Designing a minibinder for an HK97-gp10 family protein

An exposed β-strand beside a set of helices poses a mixed chemical problem. Its backbone offers hydrogen bonds with strict geometry, while the surrounding side chains range from oily to charged, and a binder has to suit both with a single fold. The target here is an HK97-gp10 family putative phage morphogenesis protein from Bacillota, or possibly one domain of it.

Target sequence: MGLNVDFSKLNNKISKLANKANQKNIDKALDKGDIVLKRAMRNEVPKDTGELKRSIGEINRKGKGTKRTSTVGINSDDREVIERGYYQEHGTKRISGKKWMKRASKNSKDKVLEVMAKSLKEDMKDS

Starting binder: QLFADITLDVAALAPNAGPRPPIAVRFYPRPPGAEDEEPKLETSEAEIAEDALRFRRLFRALRAQ

Computed backbone of the complex, before any changes:
């Protein structure tokens, strides 16, 4: 059999990381993942929509305790910008969509996972 | 597709926490003006499970000692 890790000590460190007082570490990891995803979206967005590119960012963050969700996409108060981004992704009745956001998400996923795992591990080491 | 979600569940990283994923990257299309419609999830359970396994391995491999 392989070597057993002392899971009690790992559980204790994970519980401390998940403690509400340490919620900053969870949010820091999400921030790093968001940066990777946002950058990938900005690289794939159609160039003829400079306003759309500038609008890409974090829209929302939700959750309590140990589980939080960050939403990244078109963050704009301008309905025209929001609609243009959607229709460039999915198309209209007359125009095929470009799938730019789906492509960005697919292409960046591995790096998102890497930066987030690294962030959490470094925070556990420093505590 | 209008946005993507990243969900981080730190408690799920515990070795005995069961099968729930510590990480999920989900892709959701939602048309403008359809805020009362439920967003369609285009990311499969298999993709989430693969991402979760990869994330656990990355997490353990980075300075595991």
């Amino acid at each position: 059999m392989g070597l057993n890790v002392d899971f009690s000590k790992l559980n204790n460190k994970i519980s401390k990381l998940a403690n509400k007082a340490n919620q900053k570490n969870i949010d820091k990891a999400l921030d790093k993942g968001d940066i990777v995803l946002k950058r990938a979206m900005r690289n794939e967005v159609p160039k003829d929509t400079g306003e759309l590119k500038r609008s890409i960012g974090e829209i929302n963050r939700k959750g309590k305790g140990t589980k939080r969700t960050s939403t990244v996409g078109i963050n704009s108060d301008d309905r025209e910008v929001i609609e243009r981004g959607y229709y460039q992704e999915h198309g209209t009745k007359r125009i095929s969509g470009k799938k730019w956001m789906k492509r960005a998400s697919k292409n960046s996923k591995d790096k998102v996972l890497e930066v987030m795992a690294k962030s959490l591990k470094e925070d556990m080491k420093d505590s | 597709q209008l946005f993507a979600d990243i969900t981080l569940d730190v408690a799920a990283l515990a070795p005995n926490a069961g099968p729930r994923p510590p990480i999920a990257v989900r892709f959701y299309p939602r048309p403008p003006g359809a805020e009362d419609e439920e967003p369609k999830l285009e990311t499969s359970e298999a993709e989430i499970a693969e991402d979760a396994l990869r994330f656990r391995r990355l997490f353990r491999a980075l300075r595991a000692q």

All structures and binding outcomes described here come from computation, not measurement.

The binder's first strand pairs with the target's strand, while its second strand and its helix lie against the target's helices. Each trial makes a mutation in the parent sequence, meaning the best binder so far, and is compared with it. A mutation is carried forward only if predicted affinity increases.

1. What does A14I do in the loop after the binder's first strand? Prediction: Computed binding stays about the same. Alanine only grazes target N11 and I14, whereas the larger isoleucine rests against target I14. That added hydrophobic contact brings no clear benefit, and alanine stays.

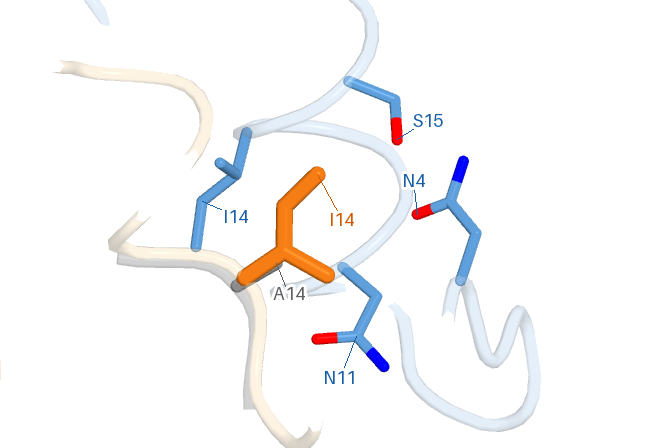
A14I is shown with the old side chain in gray, the new one in orange, and target N4, N11, I14 and S15 in blue. Only one of the repeated predictions is pictured each time, with dashes for its possible hydrogen bonds; the description keeps to bonds found in a majority of the models.

2. Does N16K, which adds a positive charge to the same loop, make a difference? Prediction: Predicted affinity is essentially unchanged. Asparagine makes only glancing contact with target N11, and lysine finds no lasting partner, so there seems to be little to lose or gain.

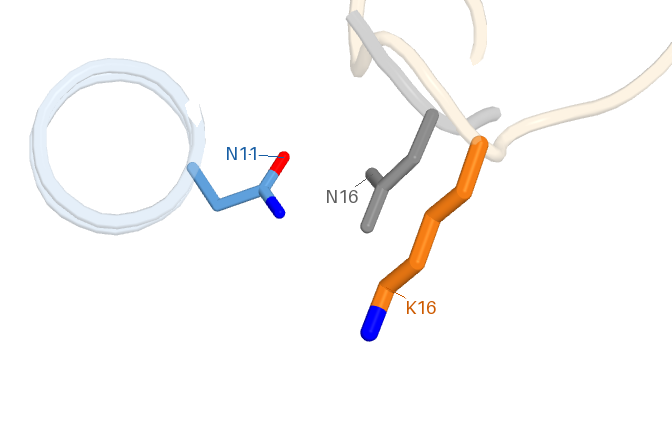
N16K is shown with target N11.

3. How does R30M, in the binder's second strand, fare? Prediction: Computed binding holds level. Arginine and methionine both just brush target Y86, which suggests that the charge at this position matters little to the interface.

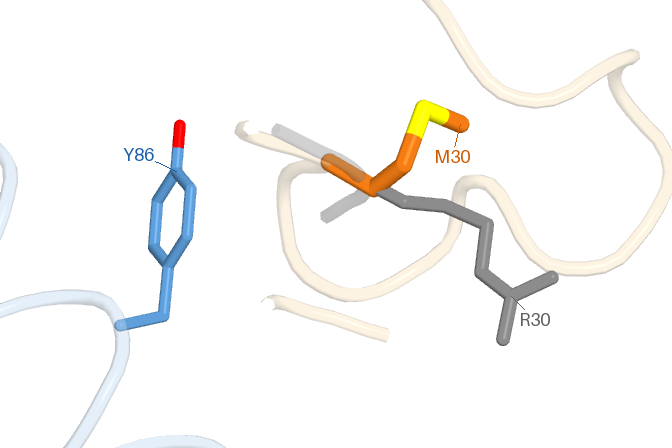
R30M is shown with target Y86.

4. What follows from R54V in the binder's helix? Prediction: There is no clear change in predicted affinity. Valine gives up arginine's salt bridge to target D110 but still touches target L113. Elsewhere, binder L2 gains a backbone hydrogen bond to target I74, and binder V10 loses contact with target L17. These changes may offset each other, or the salt bridge may be worth little.

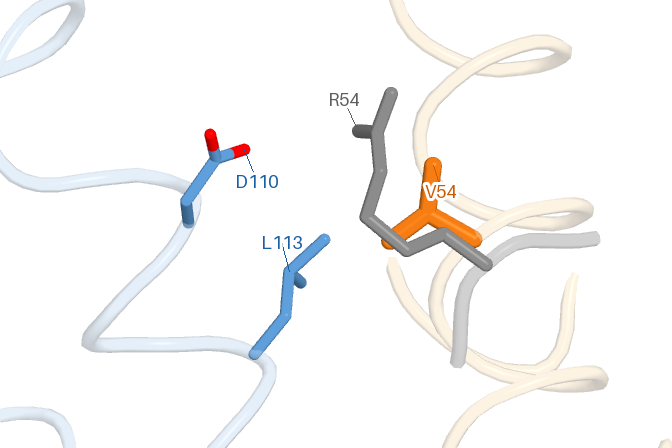
R54V is shown with target D110 and L113.

5. What does A4V do in the binder's first strand? Prediction: Predicted affinity increases, and A4V enters the parent sequence. Alanine contributes only a backbone hydrogen bond to target V72. Valine keeps that bond and also reaches target L37, M41 and M101, although binder I6 loses contact with target G33. The likely explanation is that valine fills hydrophobic space that alanine's methyl group leaves open. Its β-branched shape also suits a strand.

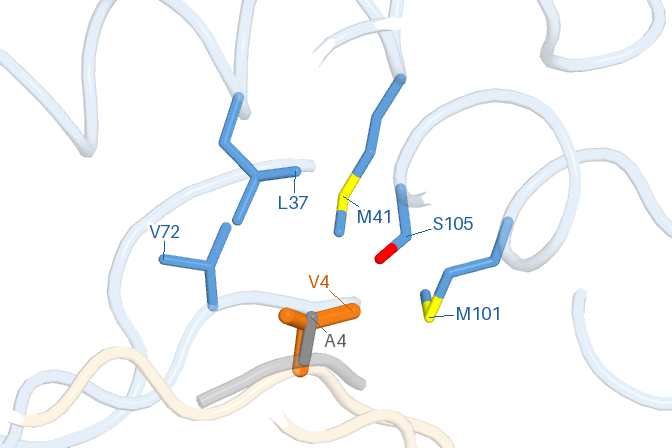
A4V is shown with target L37, M41, V72, M101 and S105.

6. How does R63V, near the end of the binder's helix, compare? Prediction: Computed binding goes up, and R63V is carried forward with A4V. Arginine lies against target K121, whereas valine sits among L10, K13, I14 and L17 on the target's N-terminal helix. Binder V10 also gains target A18 and A21, and binder P15 gains target S15, while binder L58 loses target L113. A compact nonpolar side chain probably suits this largely oily helix face better than a long charged one, and may let the helix settle closer to the binder.

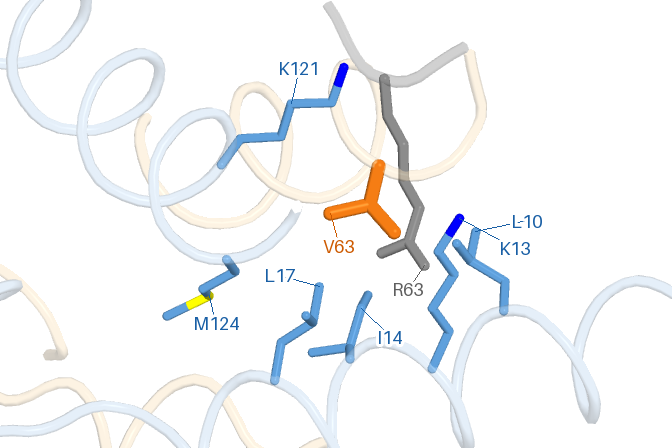
R63V is shown with target L10, K13, I14, L17, K121 and M124.

7. What happens when R54N puts a short, neutral, polar side chain in the binder's helix? Prediction: Predicted affinity remains close to that of the parent sequence. The salt bridge to target D110 disappears, and asparagine only skims target L113. Since valine also drops this bridge without clear cost, it appears dispensable, as ion pairs exposed to water often are.

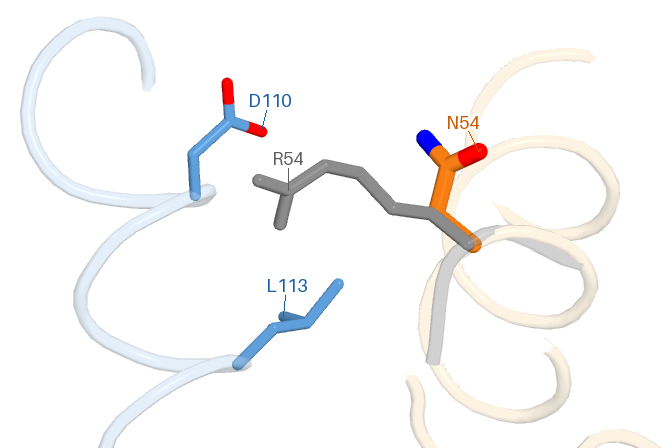
R54N is shown with target D110 and L113.

8. Does adding a hydroxyl group to the binder's loop with A14S matter? Prediction: Computed binding hardly moves. Serine, like alanine, lies at the very edge of contact with target I14, S15 and A18. Together with the isoleucine result, this suggests a position with little preference for size or polarity.

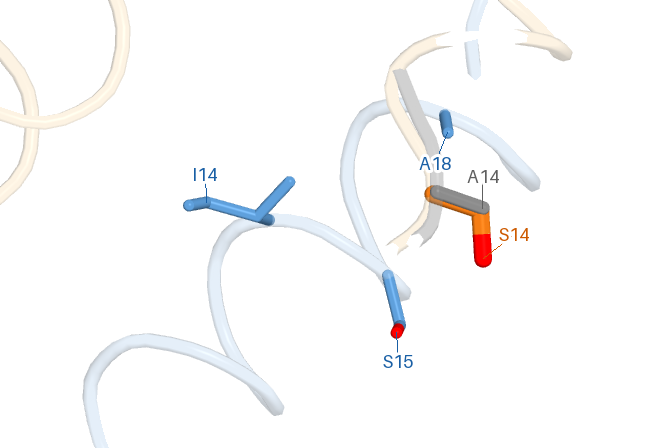
A14S is shown with target I14, S15 and A18.

9. What comes of L58W, which places a large aromatic ring on the binder's helix? Prediction: Predicted affinity is about the same. Leucine touches target E114 and A117, while tryptophan touches target L113 and E114. Binder D51 gains contact with target L113, but binder V63 loses target L17. The extra bulk seems to redistribute contacts without improving the fit.

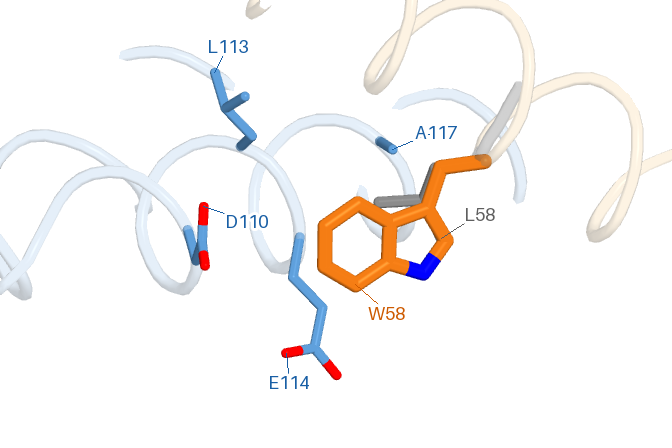
L58W is shown with target D110, L113, E114 and A117.

10. What is the effect of P29S in the binder's second strand? Prediction: Predicted affinity is higher, so P29S joins A4V + R63V in the parent sequence. The local contacts do not explain this, since proline's backbone hydrogen bond to target H90 is lost and serine only grazes target Y86 and H90. Farther away, binder L2 gains a backbone hydrogen bond to target I74 and nestles against target I74 and W100. Meanwhile, binder L8 loses target L30, and binder E42 loses its contact and salt bridge with target K102. Proline restricts the backbone and lacks an amide hydrogen, so replacing it may let the binder's strands sit more comfortably on the target.

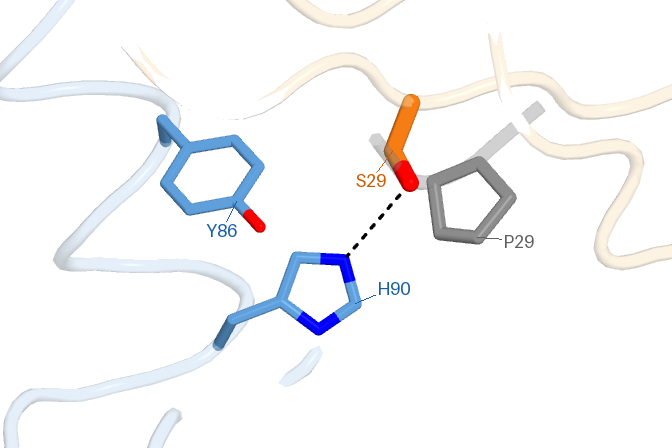
P29S is shown with target Y86 and H90.

11. What about P15D, which replaces a proline in the binder's loop? Prediction: Computed binding is much as before. Proline rests on target N11 and S15, whereas aspartate holds no stable contact. The neighboring binder A14 gains a backbone hydrogen bond to target S15, which may make up for the loss.

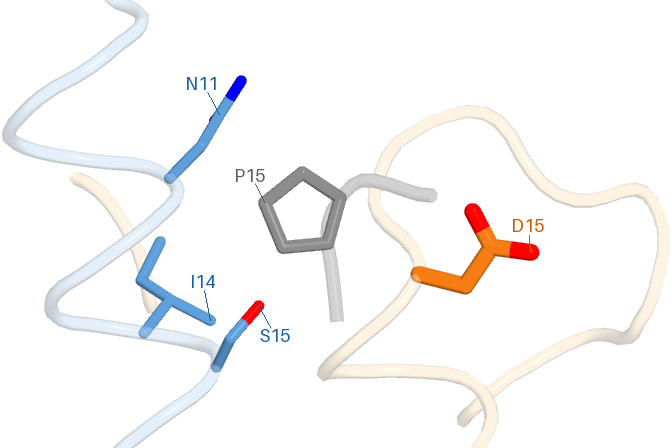
P15D is shown with target N11, I14 and S15.

12. How does D5I, a swap from acidic to hydrophobic in the binder's first strand, turn out? Prediction: Predicted affinity shows no real shift. Aspartate touches target T69 and hydrogen-bonds to target T71, while isoleucine simply leans on both. Binder T7 likewise trades its hydrogen bond to target T69 for close contact, and binder L2 gains target G85. Threonine carries both a hydroxyl and a methyl group, which may be why this surface accepts either kind of partner.

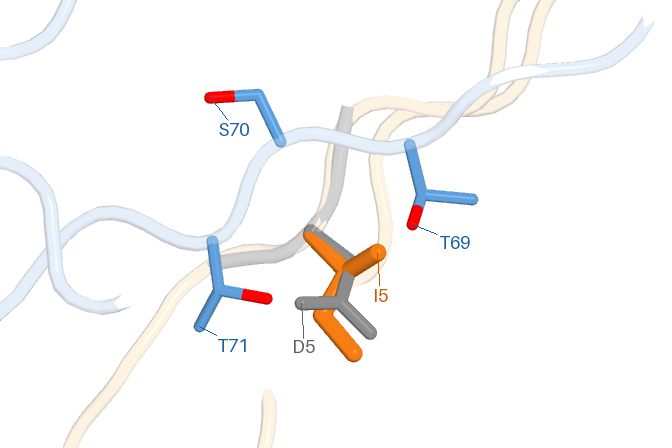
D5I is shown with target T69, S70 and T71.

13. Does shortening a side chain on the binder's helix with L58V change anything? Prediction: Computed binding stays level. Leucine's contacts with target E114 and A117 dwindle to a faint touch of A117, which implies that they contribute little.

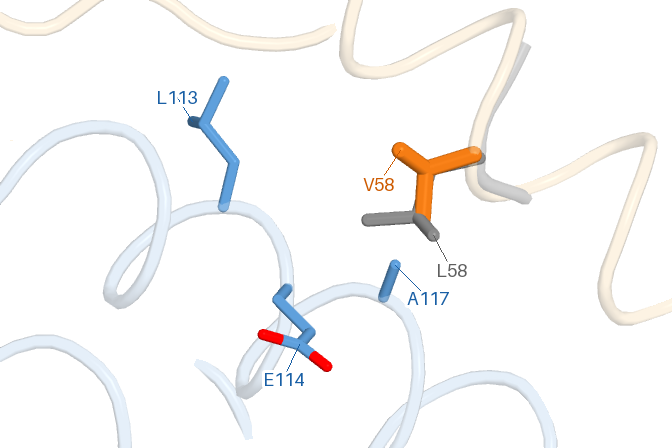
L58V is shown with target L113, E114 and A117.

14. What does F3W do in the binder's first strand? Prediction: Predicted affinity is comparable to that of the parent sequence. Both aromatic rings lie against target T71, and the larger indole finds no additional partner.

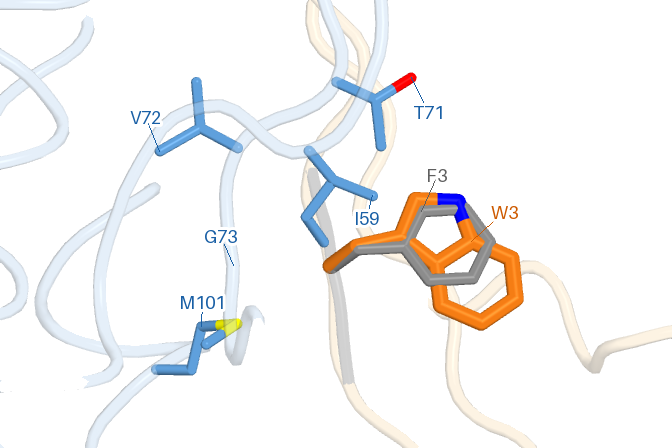
F3W is shown with target I59, T71, V72, G73 and M101.

15. How does the binder respond to F27L in its second strand? Prediction: Little changes in computed binding. Leucine keeps phenylalanine's contacts with target M101 and K102 but no longer reaches target E89. Target Y86 gains contact with binder S29 and loses it with binder L2, and binder Q1 loses its hydrogen bond to the backbone of target I74. A nonpolar side chain without a ring appears sufficient here.

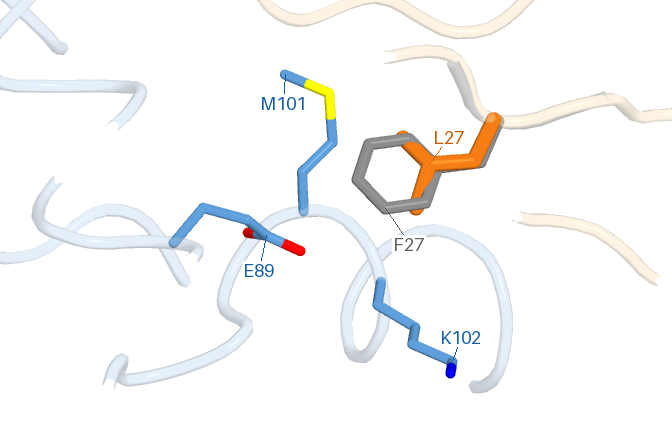
F27L is shown with target E89, M101 and K102.

16. What results when D9T removes a negative charge from the end of the binder's first strand? Prediction: Predicted affinity is effectively the same. Both side chains lie alongside target K67. Aspartate forms no salt bridge with that lysine in the model, which may explain why a neutral residue serves equally well.

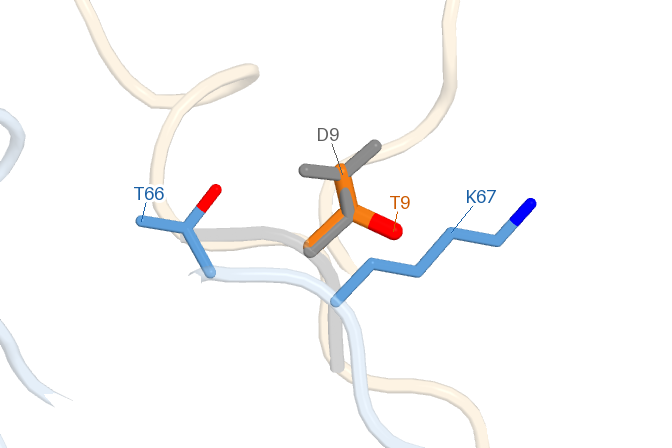
D9T is shown with target T66 and K67.

17. How does L58F fare on the binder's helix? Prediction: Computed binding is about even with the parent sequence. Phenylalanine retains target E114 and A117 and adds target K118, but binder R54 loses target L113 and binder F55 loses target L120. With leucine, tryptophan, valine and phenylalanine all performing similarly, size seems to matter little at this position.

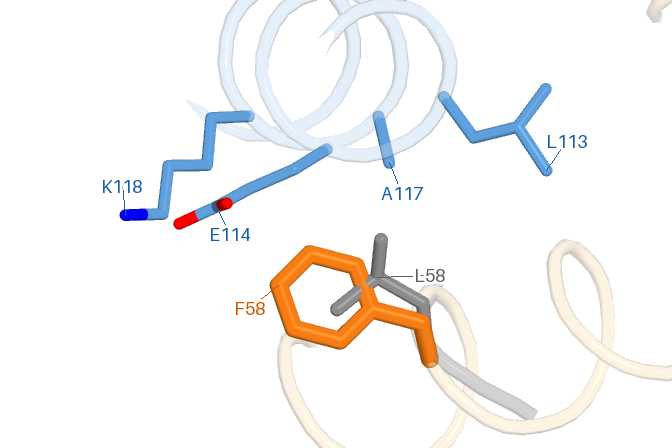
L58F is shown with target L113, E114, A117 and K118.

18. What happens with V10P, just beyond the binder's first strand? Prediction: Predicted affinity holds steady. Proline keeps valine's contacts with target A21, I26 and L120, but loses target A18 and the backbone hydrogen bond to target T66. Binder L8 regains target L30. The preserved and regained hydrophobic contacts may cover the loss of a bond at the edge of the strand pairing.

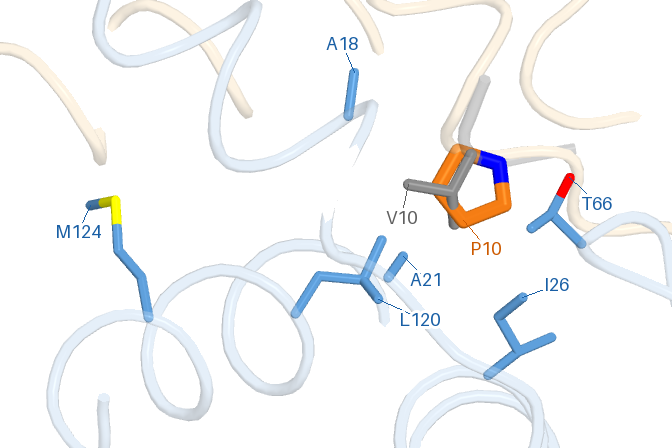
V10P is shown with target A18, A21, I26, T66, L120 and M124.

19. Does D5T, which puts a β-branched polar residue in the binder's first strand, alter the picture? Prediction: Computed binding is roughly unchanged. Threonine touches target T69 and T71 without aspartate's hydrogen bond to T71. Binder L2, I6 and L8 gain contacts with target G85, G33 and L30, respectively, to no clear advantage. As with isoleucine, neither the charge nor the hydrogen bond seems essential.

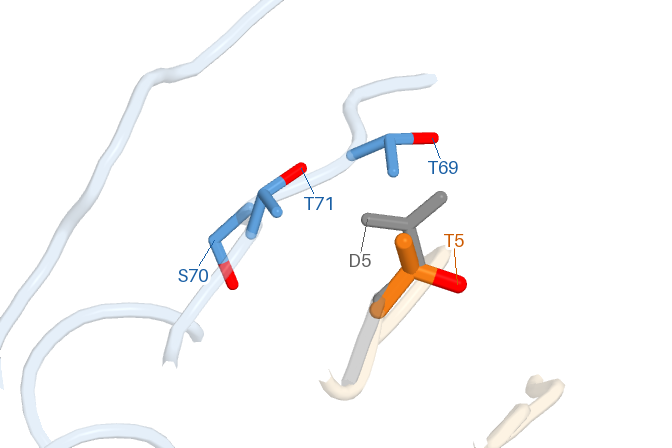
D5T is shown with target T69, S70 and T71.

The best design in the series carries A4V + P29S + R63V, and its predicted affinity is far higher than that of the starting binder. Its interface is modelled with confidence.

Final binder: QLFVDITLDVAALAPNAGPRPPIAVRFYSRPPGAEDEEPKLETSEAEIAEDALRFRRLFRALVAQ

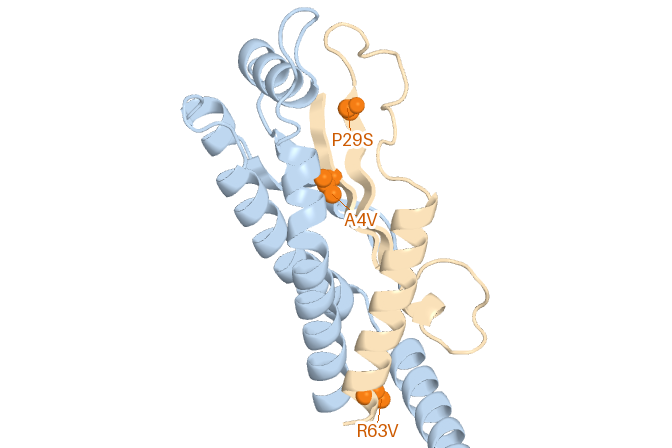
The final complex is shown with the target in pale blue, the binder in pale orange, and the side chains changed by A4V + P29S + R63V as orange spheres.

For this target, the predictions favor a paired strand backed by hydrophobic side chains. Binder L2, V4, I6, L8 and V10 form backbone hydrogen bonds with target I74, V72, S70, R68 and T66, respectively, while their side chains meet the target's helices. At binder position 4, valine is favored over alanine, probably because it reaches target L37, M41 and M101. The strand's other face is more permissive: binder position 3 accepts either aromatic residue tried, and positions 5 and 9 do not need their negative charge.

Around that strand, the favored design covers the target's helices with nonpolar groups. Binder I23 and F55 meet target L113 and M116, and binder F59 spans target I14 and L120, although no trial tests these positions. Binder position 27 takes phenylalanine or leucine against target M101, and position 63 favors a compact valine against target L10, I14 and L17. Serine is preferred at binder position 29, perhaps for its effect on the backbone.

The choices to avoid, by these predictions, are alanine at binder position 4, proline at 29 and arginine at 63. There is also little expected gain from extra bulk at binder position 58, a salt bridge at 54, or the substitutions tried at 14 to 16 and 30. Added hydrophobic contact appears to count most where it joins a cluster of the target's own nonpolar side chains.